User: An exposed tryptophan sits just ahead of the active-site cysteines in my target, a glutaredoxin domain-containing protein from Actinomycetes. My binder is an antibody Fv.

Target: MSNVTIYATDWCPYCKALLRGLEGQEFDLIDVDQDEEAGEWVKSVNNGNRVVPTVLFSDGTHATNPPAAEVIAKLEALA

Starting Fv: VH: QVKLVQSGAEVKKPGASVKVSCKASGYNFGYDSVAWVRQAPGQGLEWIGEIALFFRRTNYAQKFQGRATMTADTSTSTVYMELSSLRSEDTAVYYCARIVLRGYRMDVWGQGTTVTVSS VL: DIQMTQSPSSLSASVGDRVTITCQASQDIDGGLNWYQQKPGKAPKLLIYYTSRLQSGVPSRFSGSGSGTDYTFTISSLQPEDIATYYCQQHYDIPSTFGGGTKVEIK

Predicted structure:
């Protein structure tokens, strides 16, 4: 169980950059191309657009295409 | 202890197919991807494609589209690469390598499989 | 496809010398560049990933730098065991592509 879920797709440059920046961090990963409900949730928090990466935190907040430093800072606050 | 072990050398005639196996051990097989890279004698490294196990996709360099097929058997932790319609220029050492999902690097390589295509 | 132009194609240096190898990408790859070492008859070995991150177990004399299209690999003090061919690789956009390689020898 992690404090953060990353919604991503294969070969998405921003997704790859985020995952590289989160090396050493605990997170869950969802492929929005394999999970219809995840894709719908991503659209629901992005004005109907399927934007990746989108990040969901355990406190229910979310961020769209955040830099890795922002995700790490939030994870430290949730710890 | 992460290890990739490939099948043995193959000698094929032009027009045949070859299927190379790559057995993984020592890590969560279904998470990281496996790339296939070849090297012709005296030449550099050429990326053929990958099987992205987490994303359940195969991605091929355009040069190999239609000739290369990559599959996986999760029950045996084994990946396969099949190359059809072989020609002499397909003579090479074929490597599999793990692509670490959380850093996009080929950190562990198989020992290589020599495929020789000759009439 | 993103072409990787690696130079020089070969070089010869003395033990203790600083060795520098460059790769130029045909378009911006945003740091998505790895470096591999290959000794004759062996599989490649990862040294550096994402431009400058040292792979676990790799000696600190190896380093990488760069941005955009221009990337550099450095051996700060060449050792006898560093005789090998070195390759850059972009893993930014599909298909992944390698540089042509640099053969490093001891004179």
């Amino acid at each position: 169980m992690s404090n953060v879920t990353i919604y991503a797709t294969d070969w998405c440059p921003y997704c790859k950059a985020l995952l590289r920046g989160l090396e050493g961090q605990e997170f869950d990963l969802i492929d929005v191309d394999q999970d219809e409900e995840a894709g719908e949730w991503v659209k629901s928090v992005n004005n109907g657009n399927r934007v990746v990466p989108t990040v969901l935190f355990s406190d229910g907040t979310h961020a769209t295409n955040p830099p890795a430093a922002e995700v790490i800072a939030k994870l430290e606050a949730l710890a | 202890q992460v290890k990739l072990v490939q099948s043995g050398a193959e000698v094929k005639k032009p027009g045949a197919s070859v299927k190379v196996s790559c057995k993984a051990s020592g890590y969560n097989f279904g998470y990281d991807s496996v790339a296939w890279v070849r090297q012709a004698p005296g030449q550099g490294l050429e990326w053929i494609g990958e099987i992205a196990l987490f994303f359940r996709r195969t991605n091929y360099a355009q040069k190999f589209q239609g000739r290369a097929t990559m599959t996986a058997d999760t029950s045996t932790s084994t990946v396969y690469m099949e190359l059809s319609s072989l020609r002499s220029e397909d003579t090479a050492v074929y490597y599999c390598a793990r692509i670490v999902l959380r850093g996009y690097r080929m950190d562990v390589w198989g020992q290589g499989t020599t495929v020789t295509v000759s009439s | 496809d993103i072409q990787m132009t690696q130079s020089p194609s070969s070089l010869s240096a003395s033990v203790g010398d600083r060795v520098t190898i460059t790769c130029q990408a045909s378009q911006d790859i945003d740091g998505g560049l790895n470096w591999y070492q290959q000794k004759p008859g062996k599989a490649p070995k990862l040294l550096i990933y994402y431009t400058s991150r040292l792979q676990s177990g790799v000696p600190s004399r190896f380093s990488g730098s760069g941005s955009g299209t221009d990337y550099t690999f450095t051996i700060s003090s060449l050792q006898p065991e560093d005789i090998a061919t070195y390759y850059c690789q972009q893993h930014y956009d599909i298909p992944s592509t390698f540089g042509g390689g640099t053969k490093v020898e001891i004179k």

How do they meet?

Reply: Every structure and binding effect here is computed, not measured. Numbering runs sequentially along each chain; antibody residues are marked heavy or light, and the rest are the target's.

That tryptophan, Trp11, touches heavy Trp47 and Glu50 and light His91 and Ile94. CDR-H2 covers the acidic patch of Asp10, Asp31 and Asp33, while CDR-H3 and the light chain meet the helix bearing Lys16 and Arg20 and the loop after it. This Fv is the initial working design.

User: The first trial is heavy Arg56→Gly with light Ile94→Leu. Is that predicted to be the better binder?

Reply: No, predicted worse. Heavy Arg56 in CDR-H2 hydrogen-bonds to Gln34 and rests against it, and light Ile94 in CDR-L3 packs on Trp11. Glycine has no side chain to offer, and leucine branches differently, but the variant has no reliable modelled placement, so the cause stays open.

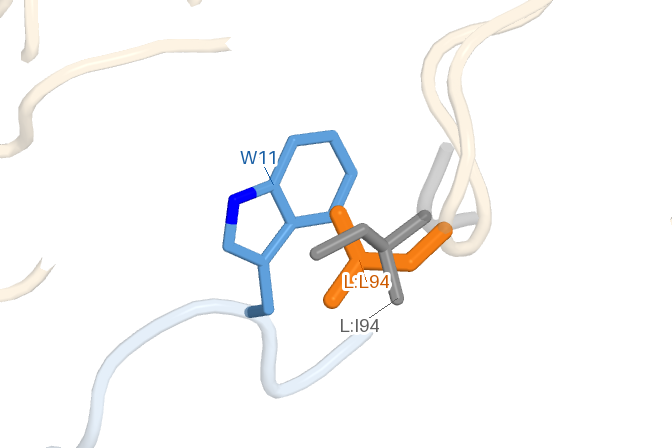
Light Ile94→Leu beside Trp11, with the old side chain gray, the new one orange and the target blue. Dashes in these pictures mark polar contacts in a single prediction; only those that persist from model to model count as bonds in the text.

User: Heavy Phe55→Tyr with heavy Arg57→Asn: predicted gain, loss or wash?

Reply: A loss. In CDR-H2, heavy Phe55 lies against Thr9, Asp10 and Asp31, and heavy Arg57 forms salt bridges with Asp10 and Asp33. The new arrangement is uncertain. Neutral asparagine cannot pair those charges, a plausible cost, though tyrosine's added hydroxyl could also matter.

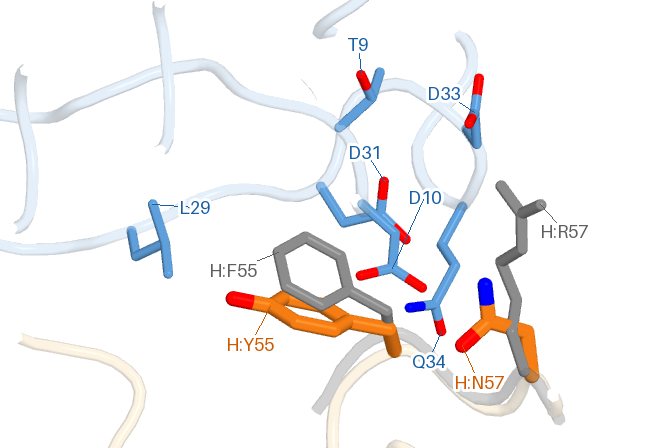
Heavy Phe55→Tyr and Arg57→Asn laid onto the earlier pose, near Asp10, Asp31 and Asp33.

User: Is predicted binding worse or better with heavy Arg102→Asn and light His91→Asp?

Reply: Much better. Heavy Arg102 in CDR-H3 hydrogen-bonds to the backbone of Gln25 and Phe27. The shorter asparagine bonds to the backbone of Gly24 and Gln25, keeps the packing on Phe27 and adds Glu23. In CDR-L3, light Asp91 trades histidine's contacts with Trp11 and Lys16 for a salt bridge to Arg20.

Elsewhere, heavy Gly103 gains a backbone-to-backbone hydrogen bond with Leu19 and heavy Phe54 reaches Ile30, while light Arg53 loses its salt bridge to Glu23. An amide suits exposed backbone and an acid suits arginine, so either swap may contribute. Both enter the working design.

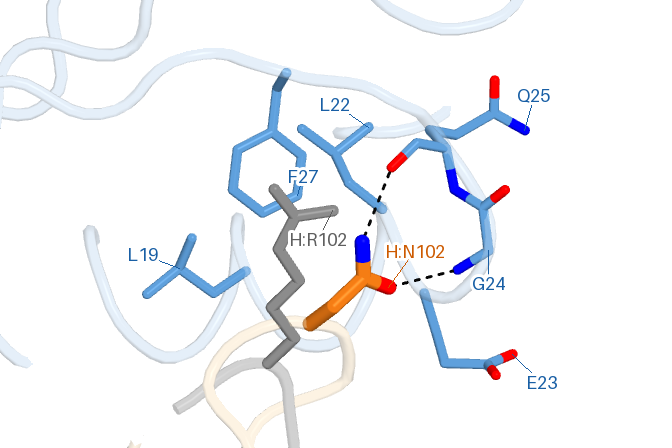
Heavy Arg102→Asn beside Glu23, Gly24, Gln25 and Phe27.

User: Would heavy Leu101→Thr, heavy Gly103→Val and light Arg53→Met be expected to bind less well than the working design?

Reply: Yes, far less well. Heavy Leu101 in CDR-H3 only grazes Leu19 and Leu29, but heavy Gly103 holds that bond to Leu19, and light Arg53 in CDR-L2 bonds to the Arg20 backbone. Valine might crowd the close approach, and methionine cannot replace arginine's hydrogen bond. With no dependable pose, these remain guesses.

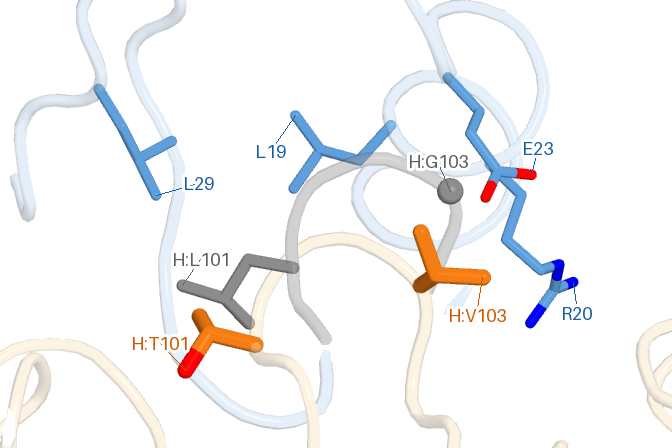
Heavy Gly103→Val and Leu101→Thr near Leu19, Arg20, Glu23 and Leu29.

User: Does heavy Glu50→Asp with heavy Asn102→Ile make a better predicted binder?

Reply: No, a worse one. Heavy Asp50 in CDR-H2 gains a hydrogen bond to Trp11 but, like glutamate, leaves a negative charge near Asp10. Heavy Ile102 still packs on Phe27, yet its nonpolar side chain cannot bond to the Gly24 and Gln25 backbone. The heavy Gly103 bond to Leu19 also goes, suggesting that asparagine helps seat the loop.

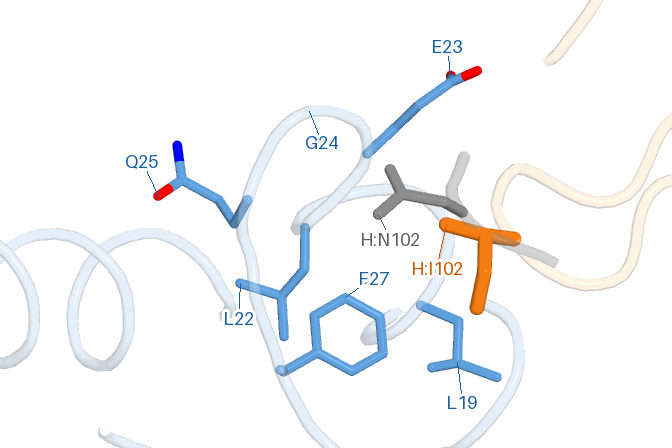
Heavy Asn102→Ile beside Gly24, Gln25 and Phe27.

User: Quick sanity check on heavy Arg105→Lys with light Tyr92→Trp: gain, loss or wash?

Reply: A predicted loss. Heavy Arg105 in CDR-H3 hardly reaches Glu23, whereas lysine forms a salt bridge with it. Light Arg53 also pairs with Glu23 again, and light Tyr49 packs against it. At light 92 in CDR-L3, either ring rests on Pro13. These contacts look favorable and don't explain the result.

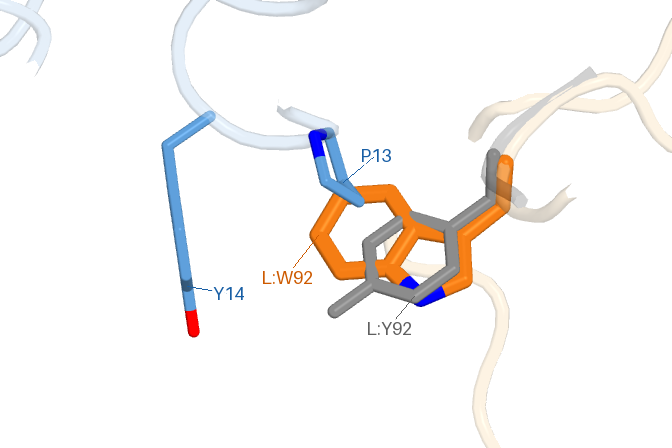
Light Tyr92→Trp beside Pro13 and Tyr14.

User: Is binding predicted to be worse or better with light Tyr92→Trp, Asp93→Gly and Ser96→Leu?

Reply: Worse. The larger ring extends from Pro13 to Tyr14, and the other two CDR-L3 positions have no consistent target contact before or after. Light Tyr49 and Arg53 engage Glu23, but heavy Gly103 and Tyr104 lose hold of Leu19, and heavy Phe55 loses its backbone bond to Gln34. Reshaping CDR-L3 may shift the heavy chain's fit.

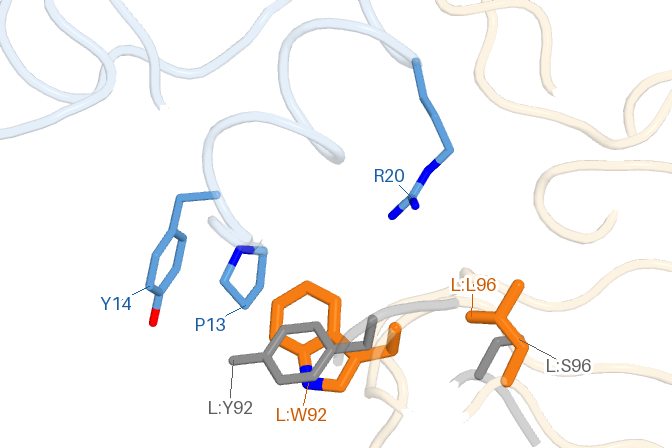
Light Tyr92→Trp and Ser96→Leu with Pro13, Tyr14 and Arg20.

User: Would heavy Ala52→Pro, Phe55→Ile and Leu101→Phe weaken predicted binding?

Reply: Yes, greatly. Heavy Ala52 in CDR-H2 and heavy Leu101 only brush the target, whereas heavy Phe55 spreads across Thr9, Asp10 and Asp31. Isoleucine lacks that flat face, proline constrains the backbone, and phenylalanine adds bulk to CDR-H3. Any could hurt, and the complex is too uncertain to say which.

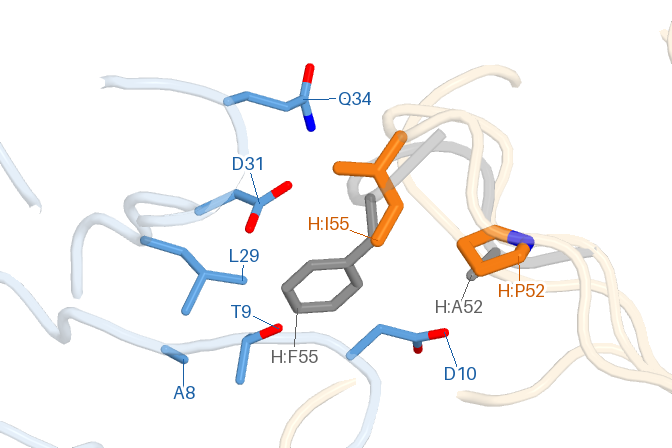
Heavy Phe55→Ile and Ala52→Pro laid onto the earlier pose, near Thr9, Asp10, Asp31 and Gln34.

User: Is heavy Arg105→Lys with light Asp93→Gly predicted to be the better binder?

Reply: No, predicted worse. Lysine again turns a faint contact with Glu23 into a salt bridge, with light Tyr49 and Arg53 joining in, and light Gly93 just skims Lys16. However, heavy Gly103 loses its bond to Leu19. That may count against it, though the earlier lysine variant falls short without that loss.

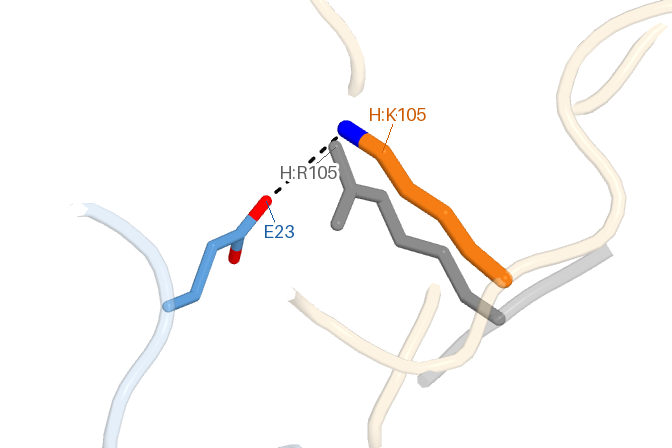
Heavy Arg105→Lys beside Glu23.

User: What is the prediction for heavy Arg105→Lys, light Tyr49→Ile and light Ile94→Thr: gain, loss or wash?

Reply: A gain. Heavy Lys105 now packs on Glu23 as well as pairing with its charge. In the framework, light Ile49 packs against Glu23, where tyrosine makes only glancing contact. Light Ile94 has no stable contact in this background, but threonine's hydroxyl hydrogen-bonds to Lys16. Heavy Phe55 gives up its backbone bond to Gln34, and heavy Tyr104 its packing on Arg20.

Lysine also appears in losing variants, so the light-chain swaps or the combination probably matter. All three join the working design.

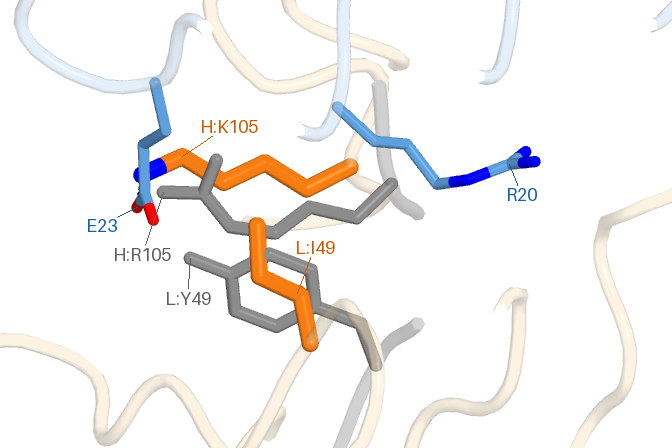
Light Tyr49→Ile and heavy Arg105→Lys with Arg20 and Glu23.

User: Is modelled binding worse or better with heavy Gly103→Asp and light Tyr50→Asn?

Reply: Much worse. Heavy Asp103 loses the backbone bond to Leu19 and brings a negative charge close to Glu23. Next door, heavy Asn102 loses its bonds to Gly24 and Gln25. In CDR-L2, light Tyr50 covers Arg20 and Gly21, while the smaller asparagine keeps only Arg20. Repulsion and lost packing plausibly outweigh new contacts from heavy Leu101 to Leu29 and light Thr94 to Trp11.

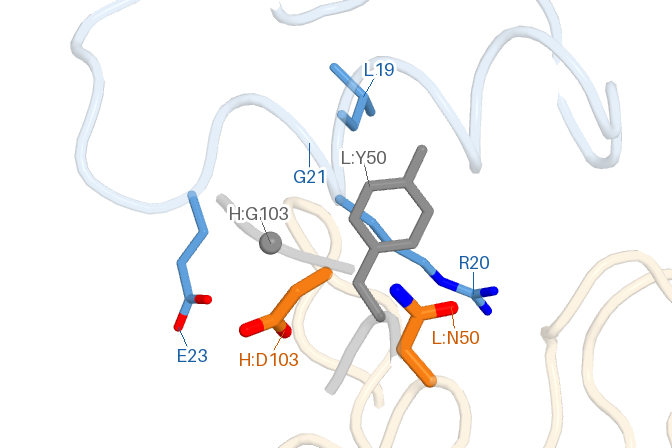
Heavy Gly103→Asp and light Tyr50→Asn near Leu19, Arg20, Gly21 and Glu23.

User: Would heavy Tyr104→Lys with light Asp93→Leu bind less well than the working design?

Reply: Yes, it is predicted to bind far less well. Heavy Tyr104 in CDR-H3 packs on Lys16 and Leu19, while light Asp93 is at the edge of contact with Lys16. No convincing pose emerges, but replacing a ring with a positive charge and removing a nearby acid seems ill suited to this basic stretch of helix.

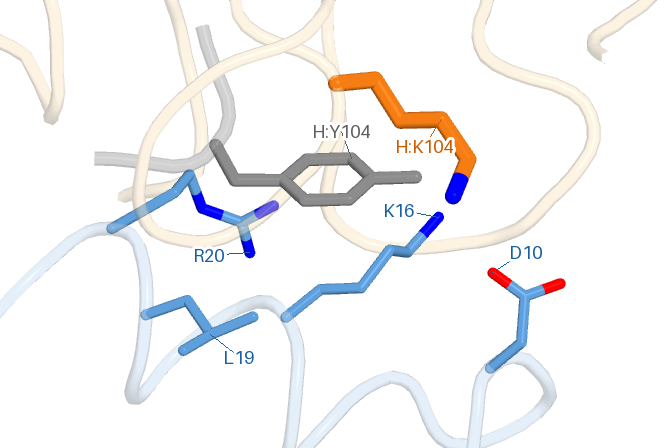
Heavy Tyr104→Lys laid onto the earlier pose, near Lys16, Leu19 and Arg20.

User: Do heavy Ala52→Arg, heavy Arg56→Phe and light Tyr92→Val give a better predicted binder?

Reply: No, a much worse one, and its contacts cannot be read reliably. Heavy Ala52 sits just within reach of Asp10, where arginine suits the charge but may not fit. Phenylalanine cannot make heavy Arg56's hydrogen bond to Gln34. Valine removes a ring that lightly touches Pro13, Lys16 and Arg20. Their effects can't be separated.

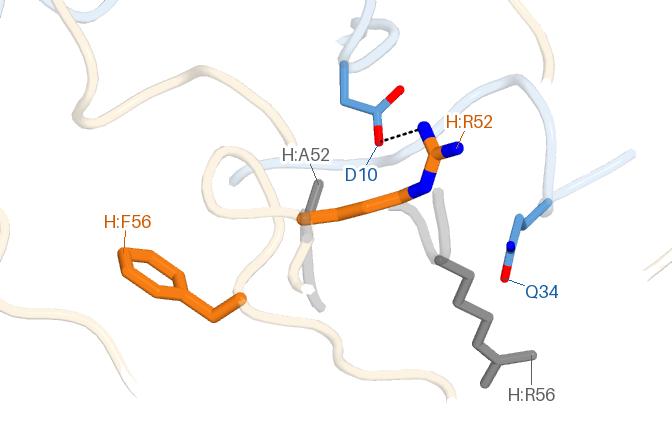
Heavy Ala52→Arg and Arg56→Phe near Asp10 and Gln34.

User: Heavy Arg56→Gly with heavy Gly103→Arg: expected gain, loss or wash?

Reply: A large loss. One swap removes the side chain that holds Gln34, and the other adds bulk where the backbone meets Leu19. The variant's placement is unresolved. Valine, aspartate and arginine at heavy 103 all accompany large predicted losses, which suggests a lack of room whatever the charge, though each comes with other swaps.

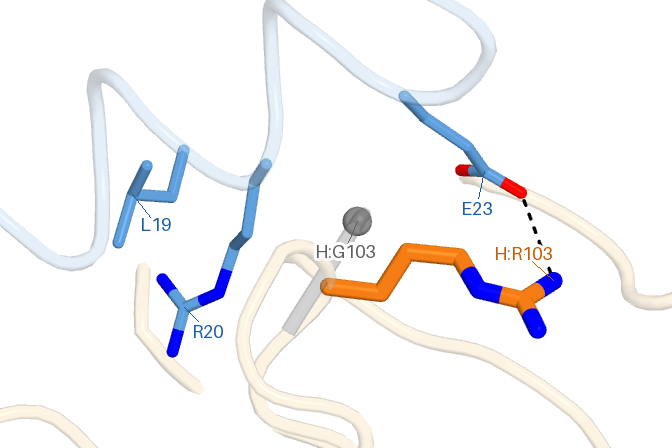
Heavy Gly103→Arg near Leu19, Arg20 and Glu23.

User: Is predicted binding worse or better with heavy Val100→Lys and light Tyr92→Trp?

Reply: Better. Light Trp92 packs on Pro13 and Tyr14, turning tyrosine's slight contacts into a broader ring surface. Heavy 100 in CDR-H3 has no lasting target contact as valine or lysine, so any effect there is probably indirect. Tryptophan also appears in losing variants, once with this same packing, so it cannot take sole credit. Both swaps stay in the working design.

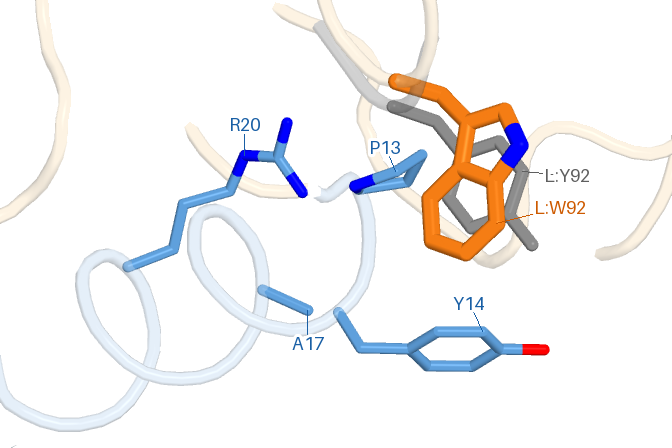
Light Tyr92→Trp with Pro13, Tyr14, Ala17 and Arg20.

User: Which design is best overall, and what does this target want?

Reply: That last variant has a confidently modelled interface and is predicted to bind far better than the start. It carries heavy Val100→Lys, Arg102→Asn and Arg105→Lys, plus light Tyr49→Ile, His91→Asp, Tyr92→Trp and Ile94→Thr.

Final Fv: VH: QVKLVQSGAEVKKPGASVKVSCKASGYNFGYDSVAWVRQAPGQGLEWIGEIALFFRRTNYAQKFQGRATMTADTSTSTVYMELSSLRSEDTAVYYCARIKLNGYKMDVWGQGTTVTVSS VL: DIQMTQSPSSLSASVGDRVTITCQASQDIDGGLNWYQQKPGKAPKLLIIYTSRLQSGVPSRFSGSGSGTDYTFTISSLQPEDIATYYCQQDWDTPSTFGGGTKVEIK

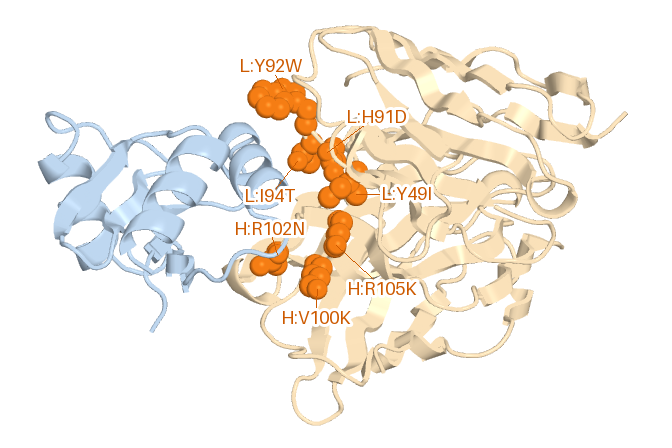
The final complex, target pale blue and binder pale orange, with side chains that differ from the start as orange spheres.

Since every trial combines swaps, preferences at single positions are inferences. Along CDR-H2, the predictions favor keeping heavy Phe54 and Phe55 over Leu29 and Asp31, heavy Arg56 on Gln34, and heavy Arg57 against Asp10 and Asp33. In CDR-H3, they favor a small amide at heavy 102 for the Gly24 and Gln25 backbone, glycine at heavy 103 against Leu19, and a ring at heavy 104 over Lys16 and Leu19.

Glu23 is met by positive charges from heavy Lys105 and light Arg53, with packing from light Ile49. Arg20 suits an acid at light 91 and a ring at light 50, Lys16 a hydroxyl at light 94, and Pro13 and Tyr14 a broad ring at light 92. Prominent as Trp11 is, the final design has no firm contact with it.

The predictions disfavor bulk at heavy 103, acid close to Glu23, a nonpolar side chain at heavy 102, and stripping CDR-H2 of its arginines. They also caution against trusting one added salt bridge or ring contact, since the same contact appears in both better and worse designs.